Editing a minibinder against ribosomal protein bS16

The binder covers a face of bacterial small ribosomal subunit protein bS16 made up of a helix, several strands and their loops. This surface mixes hydrophobic side chains with basic arginines and lysines.

Target sequence: MAVKIRLARVGRRKAPYYRIVVADSRRARDGRFIEILGRYQPLQEEDNQLSVCEERALRWLGEGAIPSDTVRSIFRKLGIMRKFHEQRQSKKTAVTSPLAAVDGQGGA

Starting binder: SEEAAEAFRRALRRRLRGRRRELEELIDMAKEDGDTEPMRHLIRLIRSLVLGYLEEEGAPEEDFEEAEEVFDELMERLDAGQ

Here is the predicted structure of the unmutated complex.
Amino acid sequence: MAVKIRLARVGRRKAPYYRIVVADSRRARDGRFIEILGRYQPLQEEDNQLSVCEERALRWLGEGAIPSDTVRSIFRKLGIMRKFHEQRQSKKTAVTSPLAAVDGQGGA
Amino acid sequence: SEEAAEAFRRALRRRLRGRRRELEELIDMAKEDGDTEPMRHLIRLIRSLVLGYLEEEGAPEEDFEEAEEVFDELMERLDAGQ
């Protein structure tokens, strides 16, 4: 798997912040990314600091994109990791309902 | 099961090391740019998220101590001016 979800620094302008981006780890490490999923703006007011497009994040996770460990912590807090695991379980149980799958343990 | 719980905690420790490495890279970049305040907030955020998760999972105190040591060292790296 070569697609990752990671933090990227934005320049030192008036309100420096971080973006949560999807990037191809086999290509340019600087500047080039596939998509922006959200941002963390630590100098904004508390309830405006962190935003992530949940729908797009879940889509990329479902396609096998690997979040960095820092991004994983963020996604877990926002409930995105939980929803991703539930969606994988739902697909498995839809085929064999009585045989609950235990995959995804330890994924946080 | 106890095997599954042990595997889960090993995964948590592995992820803590990955977070440490990732944050160290971001710290070094912030210091090079001369603007470390946003990075300080990011370290605090990730620390809060990791400790909160450990609490939710009922992790033993040694896991908390390990995590706190990592984040203390990251903050020292950010503040290093020796």

The binder's first helix runs from target Asp69 and Thr70 to Leu7 and Arg9. Its second covers target Tyr18, Tyr40 and Ile74. Every structure and binding outcome here is computed, not measured. Each mutant is built on and compared with the parent sequence, the best binder so far.

Changing arginine 15 to aspartate and glutamate 22 to methionine is predicted to weaken binding greatly. In the first helix, Arg15 lies against target Asp69, while Glu22 hydrogen-bonds to target Ser68 and Thr70. Methionine cannot replace that carboxylate, a possible cause, but the mutant cannot be placed reliably.

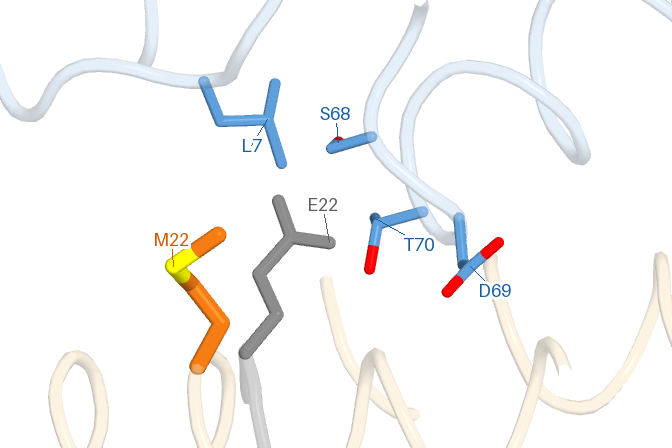
Glutamate 22 (gray) to methionine (orange), overlaid on the parent's pose, with target Leu7, Ser68, Asp69 and Thr70 (blue). Each close-up shows one of several predicted models, with close polar atoms joined by dashes; the discussion ignores those that don't recur across predictions.

With arginine 19 to isoleucine and aspartate 63 to phenylalanine, the mutant is predicted to bind better. Position 19 trades hydrogen bonds to target Asp69 and Ser73 for packing against Asp69 and Thr70. Position 63, in the third helix, has no lasting contact either way, so Ile19 seems the likelier contributor. This becomes the parent sequence.

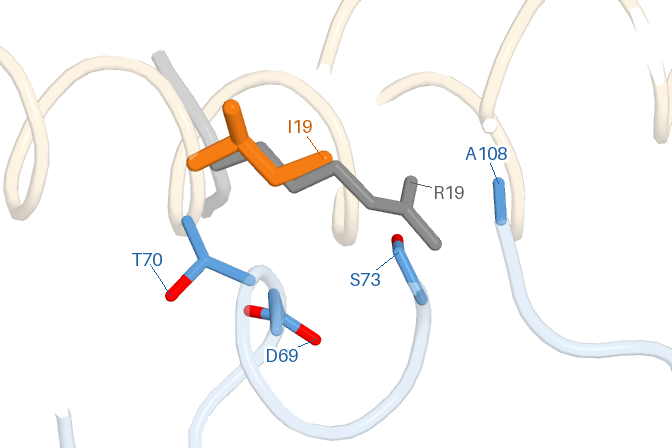
Arginine 19 to isoleucine, with target Asp69, Thr70 and Ser73.

For leucine 23 to aspartate and alanine 30 to glycine, the predicted effect is strongly negative. Asp23 hydrogen-bonds to target Thr70, but binder positions 19, 22 and 23 all stop packing there. Position 30 still only grazes target Arg9, though flexible glycine may destabilize the first helix.

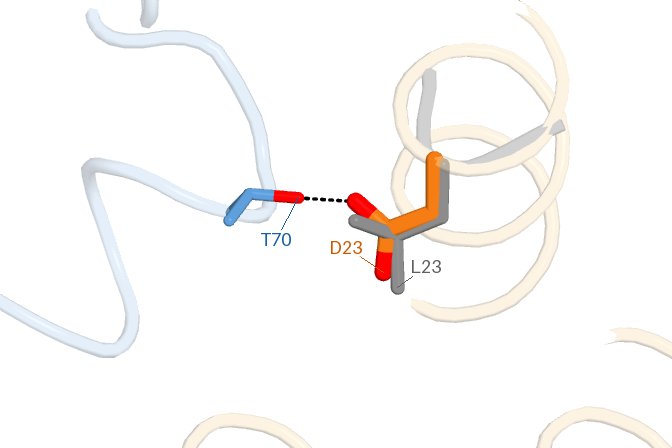
Leucine 23 to aspartate, with target Thr70.

Together, arginine 15 to glutamine, leucine 45 to valine and glutamate 56 to isoleucine are predicted to be very harmful. Gln15 gains hydrogen bonds to target Asp69, Ser73 and Arg76, but Glu56's salt bridge to Arg76 disappears. The smaller Val45 still meets target Tyr40, while binder Leu42 leaves target Leu7. Thinner packing may outweigh the new bonds.

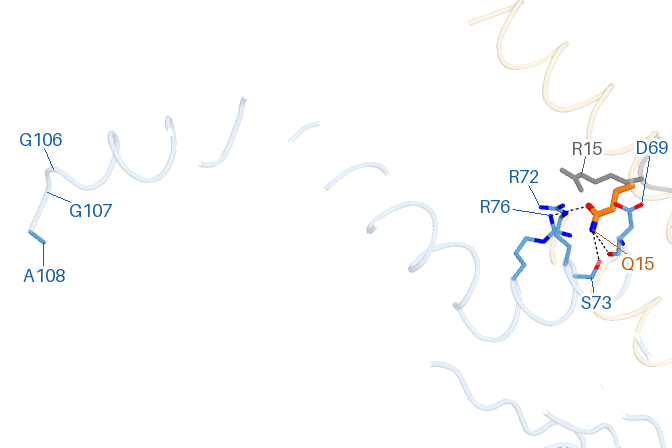
Arginine 15 to glutamine, with target Asp69, Arg72, Ser73 and Arg76.

Arginine 15 to threonine with tyrosine 53 to glutamine is predicted to be harmless. Thr15 stays against target Asp69 and removes a like charge near target Arg72, and Gln53 adds a hydrogen bond to target Arg76. Binder Glu22 loses its bond to the backbone of target Thr70, perhaps offsetting this. The parent sequence stands.

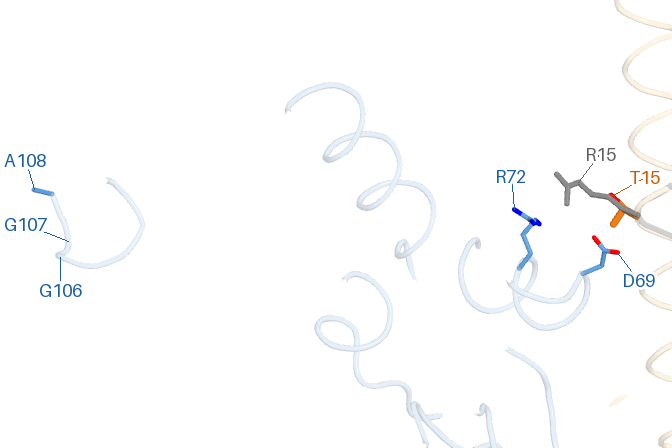
Arginine 15 to threonine, with target Asp69 and Arg72.

A mutant carrying arginine 15 to phenylalanine, isoleucine 19 to histidine and leucine 45 to isoleucine is predicted to bind worse. Phe15 gives up target Asp69, while Ile45 keeps target Tyr40. His19 restores hydrogen bonds to target Asp69 and Ser73, apparently without making up for the other changes.

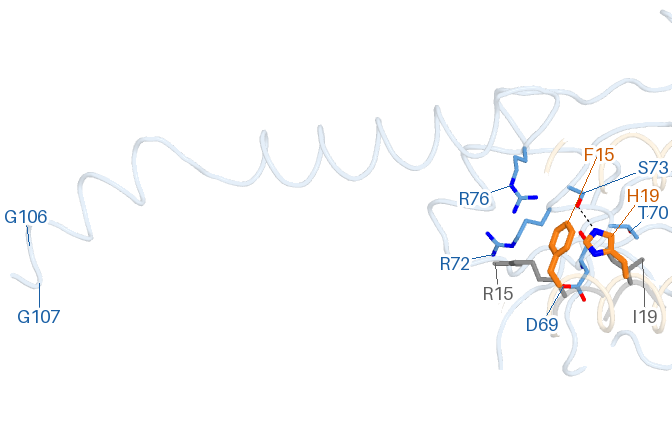
Isoleucine 19 to histidine and arginine 15 to phenylalanine, with target Asp69, Thr70 and Ser73.

Arginine 15 to glutamate, leucine 23 to glutamine and glutamate 56 to glutamine leave predicted binding about the same. The salt bridge to target Arg76 passes from binder position 56 to 15, and packing on target Thr70 thins. A better charge match may balance that loss. None of these edits is kept.

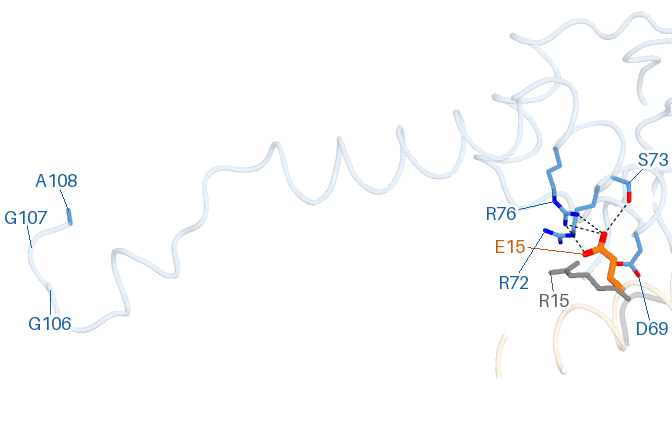
Arginine 15 to glutamate, with target Asp69, Arg72, Ser73 and Arg76.

Glycine 18 to tyrosine, leucine 23 to serine and alanine 30 to methionine are predicted to weaken binding sharply. In the parent sequence, Leu23 rests on target Thr70, while Gly18 and Ala30 skim target Asp69 and Arg9 respectively. Larger residues may not fit at 18 or 30, but there is no dependable pose to confirm it.

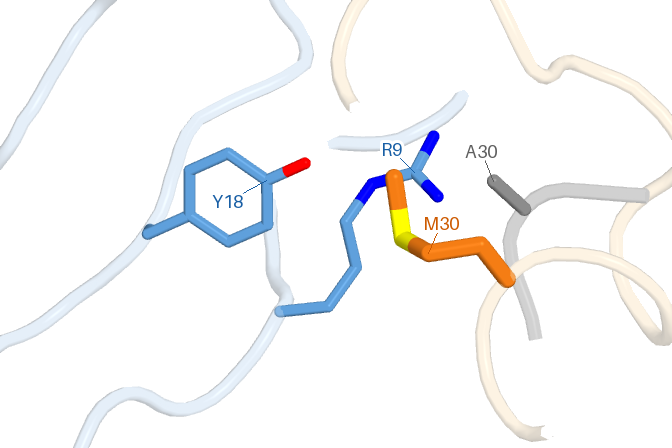
Alanine 30 to methionine, with target Arg9 and Tyr18.

The predicted effect of aspartate 35 to glutamine with histidine 41 to valine is neutral. Gln35, in the binder's loop, keeps the backbone hydrogen bond to target Arg9 and the contact with Pro16. Val41 loses a backbone bond to target Tyr40, possibly compensated by binder Pro38 reaching target Pro42 and Leu43. Neither edit is retained.

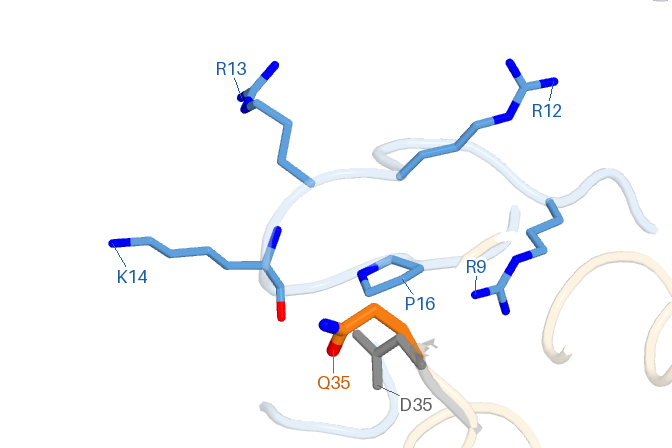
Aspartate 35 to glutamine, with target Arg9, Arg13 and Pro16.

Arginine 14 to glutamine plus leucine 26 to isoleucine is predicted to be harmful. Position 14 still only brushes target Asp69, and Ile26 sits on target Leu7 and Tyr18 as leucine does. The contacts do not explain the result.

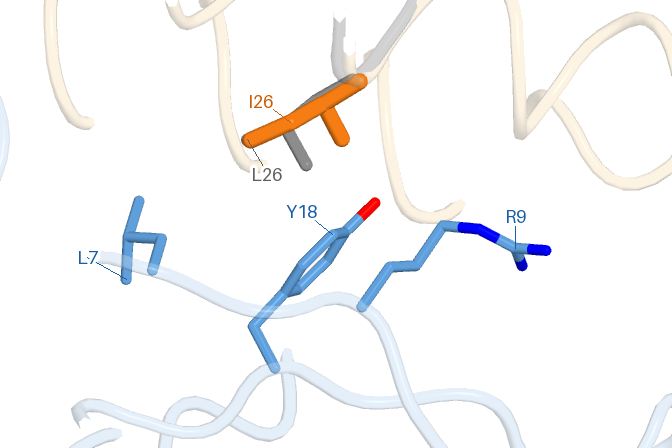
Leucine 26 to isoleucine, with target Leu7, Arg9 and Tyr18.

With aspartate 33 to alanine and glutamate 56 to alanine, the mutant is predicted to bind worse. The edits remove salt bridges to target Arg9 and Arg76 respectively. Acidic partners probably suit these arginines, though the losses cannot be weighed separately.

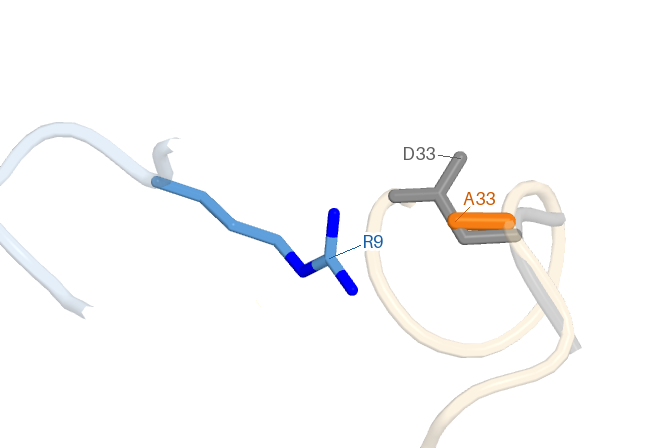
Aspartate 33 to alanine, with target Arg9.

Leucine 26 to glutamate and proline 38 to valine are predicted to be harmless as a pair. Glu26 largely loses leucine's packing on target Leu7 and Tyr18. Val38, in the second helix, extends from target Pro16 to Tyr18, Pro42 and Leu43, which may make up the difference. The parent sequence is unchanged.

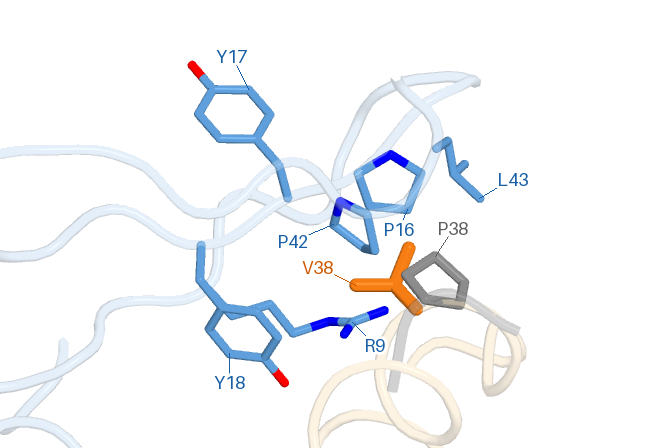
Proline 38 to valine, with target Pro16, Tyr18, Pro42 and Leu43.

Combining leucine 23 to glutamine, histidine 41 to tyrosine and leucine 49 to glutamine has a strongly negative predicted effect. Gln23 hydrogen-bonds to target Thr70, Tyr41 reaches target Leu43, and Gln49 bonds to target Arg76 and Lys77. However, binder positions 46 and 49 both leave target Ile74, and the added polar contacts may be poor substitutes for that hydrophobic cover.

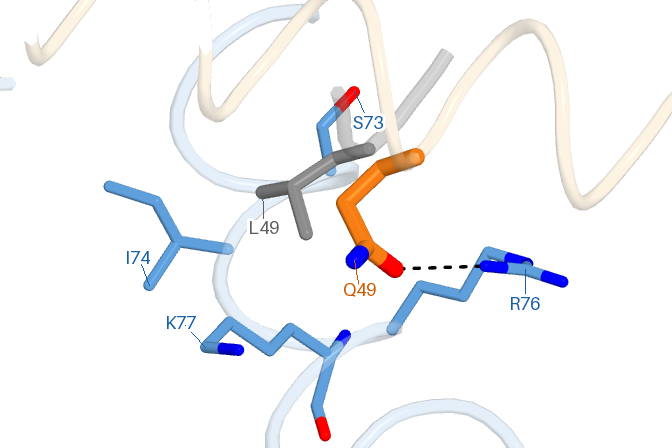
Leucine 49 to glutamine, with target Ser73, Ile74, Arg76 and Lys77.

Aspartate 35 to asparagine, leucine 45 to phenylalanine and glutamate 61 to arginine are predicted to strengthen binding. Asn35, whose amide can donate hydrogen bonds, engages the backbone of target Arg13 and Lys14. The larger Phe45 reaches beyond target Tyr40 to Leu50 and Ile74. Position 61 has no lasting contact before or after. Either gain could contribute, despite looser contact with target Thr70. All three edits enter the parent sequence.

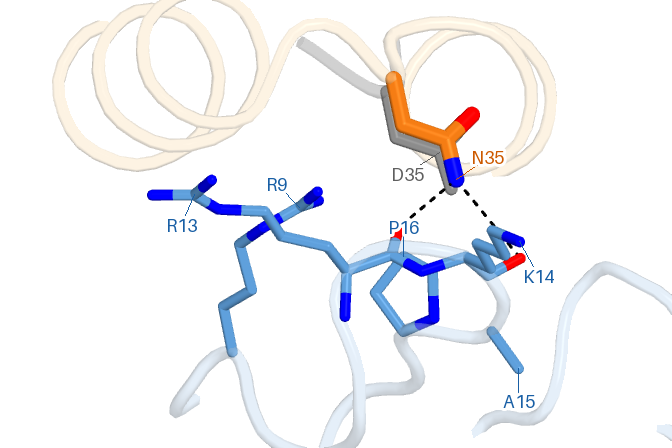
Aspartate 35 to asparagine, with target Arg9, Arg13, Lys14 and Pro16.

Leucine 23 to glutamate with alanine 30 to proline is predicted to be harmful. Position 23 now only grazes target Thr70 with either side chain. Proline may distort the first helix, since binder Asp33 loses its salt bridge to target Arg9 and Asn35 its bonds to target Arg9 and Arg13.

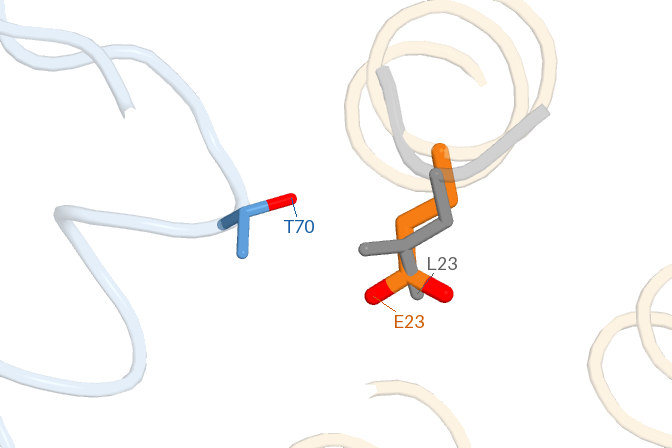
Leucine 23 to glutamate, with target Thr70.

Pairing arginine 15 to glutamine with leucine 23 to glutamate leaves predicted binding essentially unchanged. Gln15 again hydrogen-bonds to target Asp69, Ser73 and Arg76, and Glu23 hardly meets target Thr70. Neither is kept, but their tolerance suggests that the earlier losses come from their companions: Pro30 in one mutant, Val45 or Ile56 in the other.

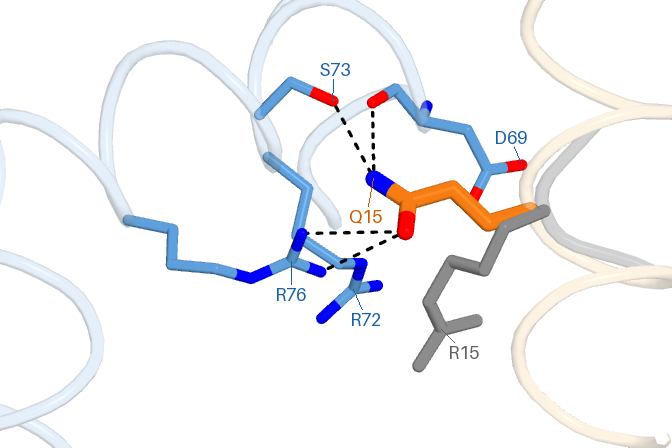
Arginine 15 to glutamine, with target Asp69, Arg72, Ser73 and Arg76.

The mutant with leucine 26 to isoleucine, leucine 42 to phenylalanine and leucine 49 to tyrosine is predicted to bind far worse. Ile26 and Phe42 keep their partners, and Tyr49 trades target Ser73 for Leu50. Binder Asn35 loses its bond to target Arg9, and binder His41 leaves target Pro42. The bulkier rings may shift how the helices sit.

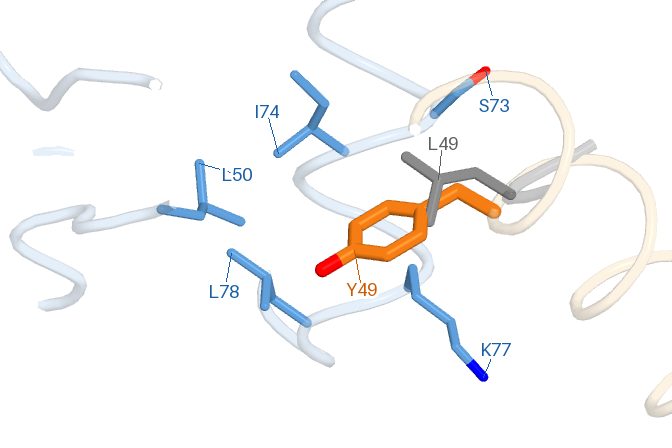
Leucine 49 to tyrosine, with target Leu50, Ser73, Ile74 and Lys77.

The best design carries Ile19, Asn35, Phe45, Arg61 and Phe63. It is predicted to bind far better than the starting binder, with a confidently modelled interface.

Final binder: SEEAAEAFRRALRRRLRGIRRELEELIDMAKEDGNTEPMRHLIRFIRSLVLGYLEEEGAPREFFEEAEEVFDELMERLDAGQ

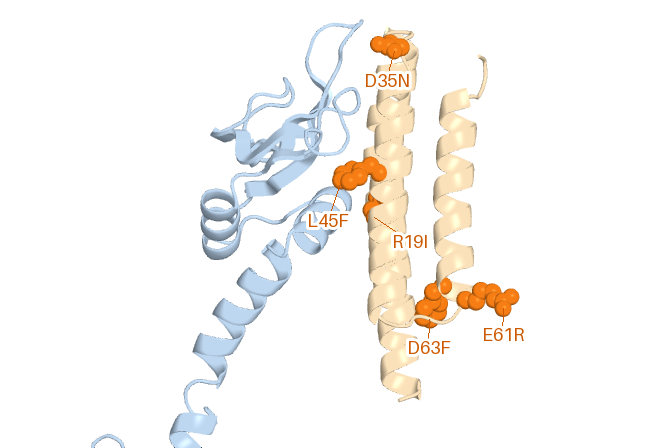
The final complex, with the target pale blue, the binder pale orange and side chains that differ from the start as orange spheres.

The predictions favor a hydrophobic center, with binder Leu26 and Leu42 over target Leu7 and Tyr18, and Phe45, Ile46 and Leu49 around target Ile74. Around it, they favor isoleucine at 19 against target Asp69, glutamate at 22 for target Ser68 and Thr70, an acid at 33 for target Arg9 and Arg13, and asparagine at 35 for the target's loop backbone. Binder position 15 accepts several polar side chains, though extra hydrogen bonds there bring no clear gain.

Because every mutant combines edits, these preferences are inferences. The predictions argue against replacing binder Ala30, shrinking position 45, putting glutamine at 49, placing aromatic rings at both 42 and 49, or removing the acids at both 33 and 56.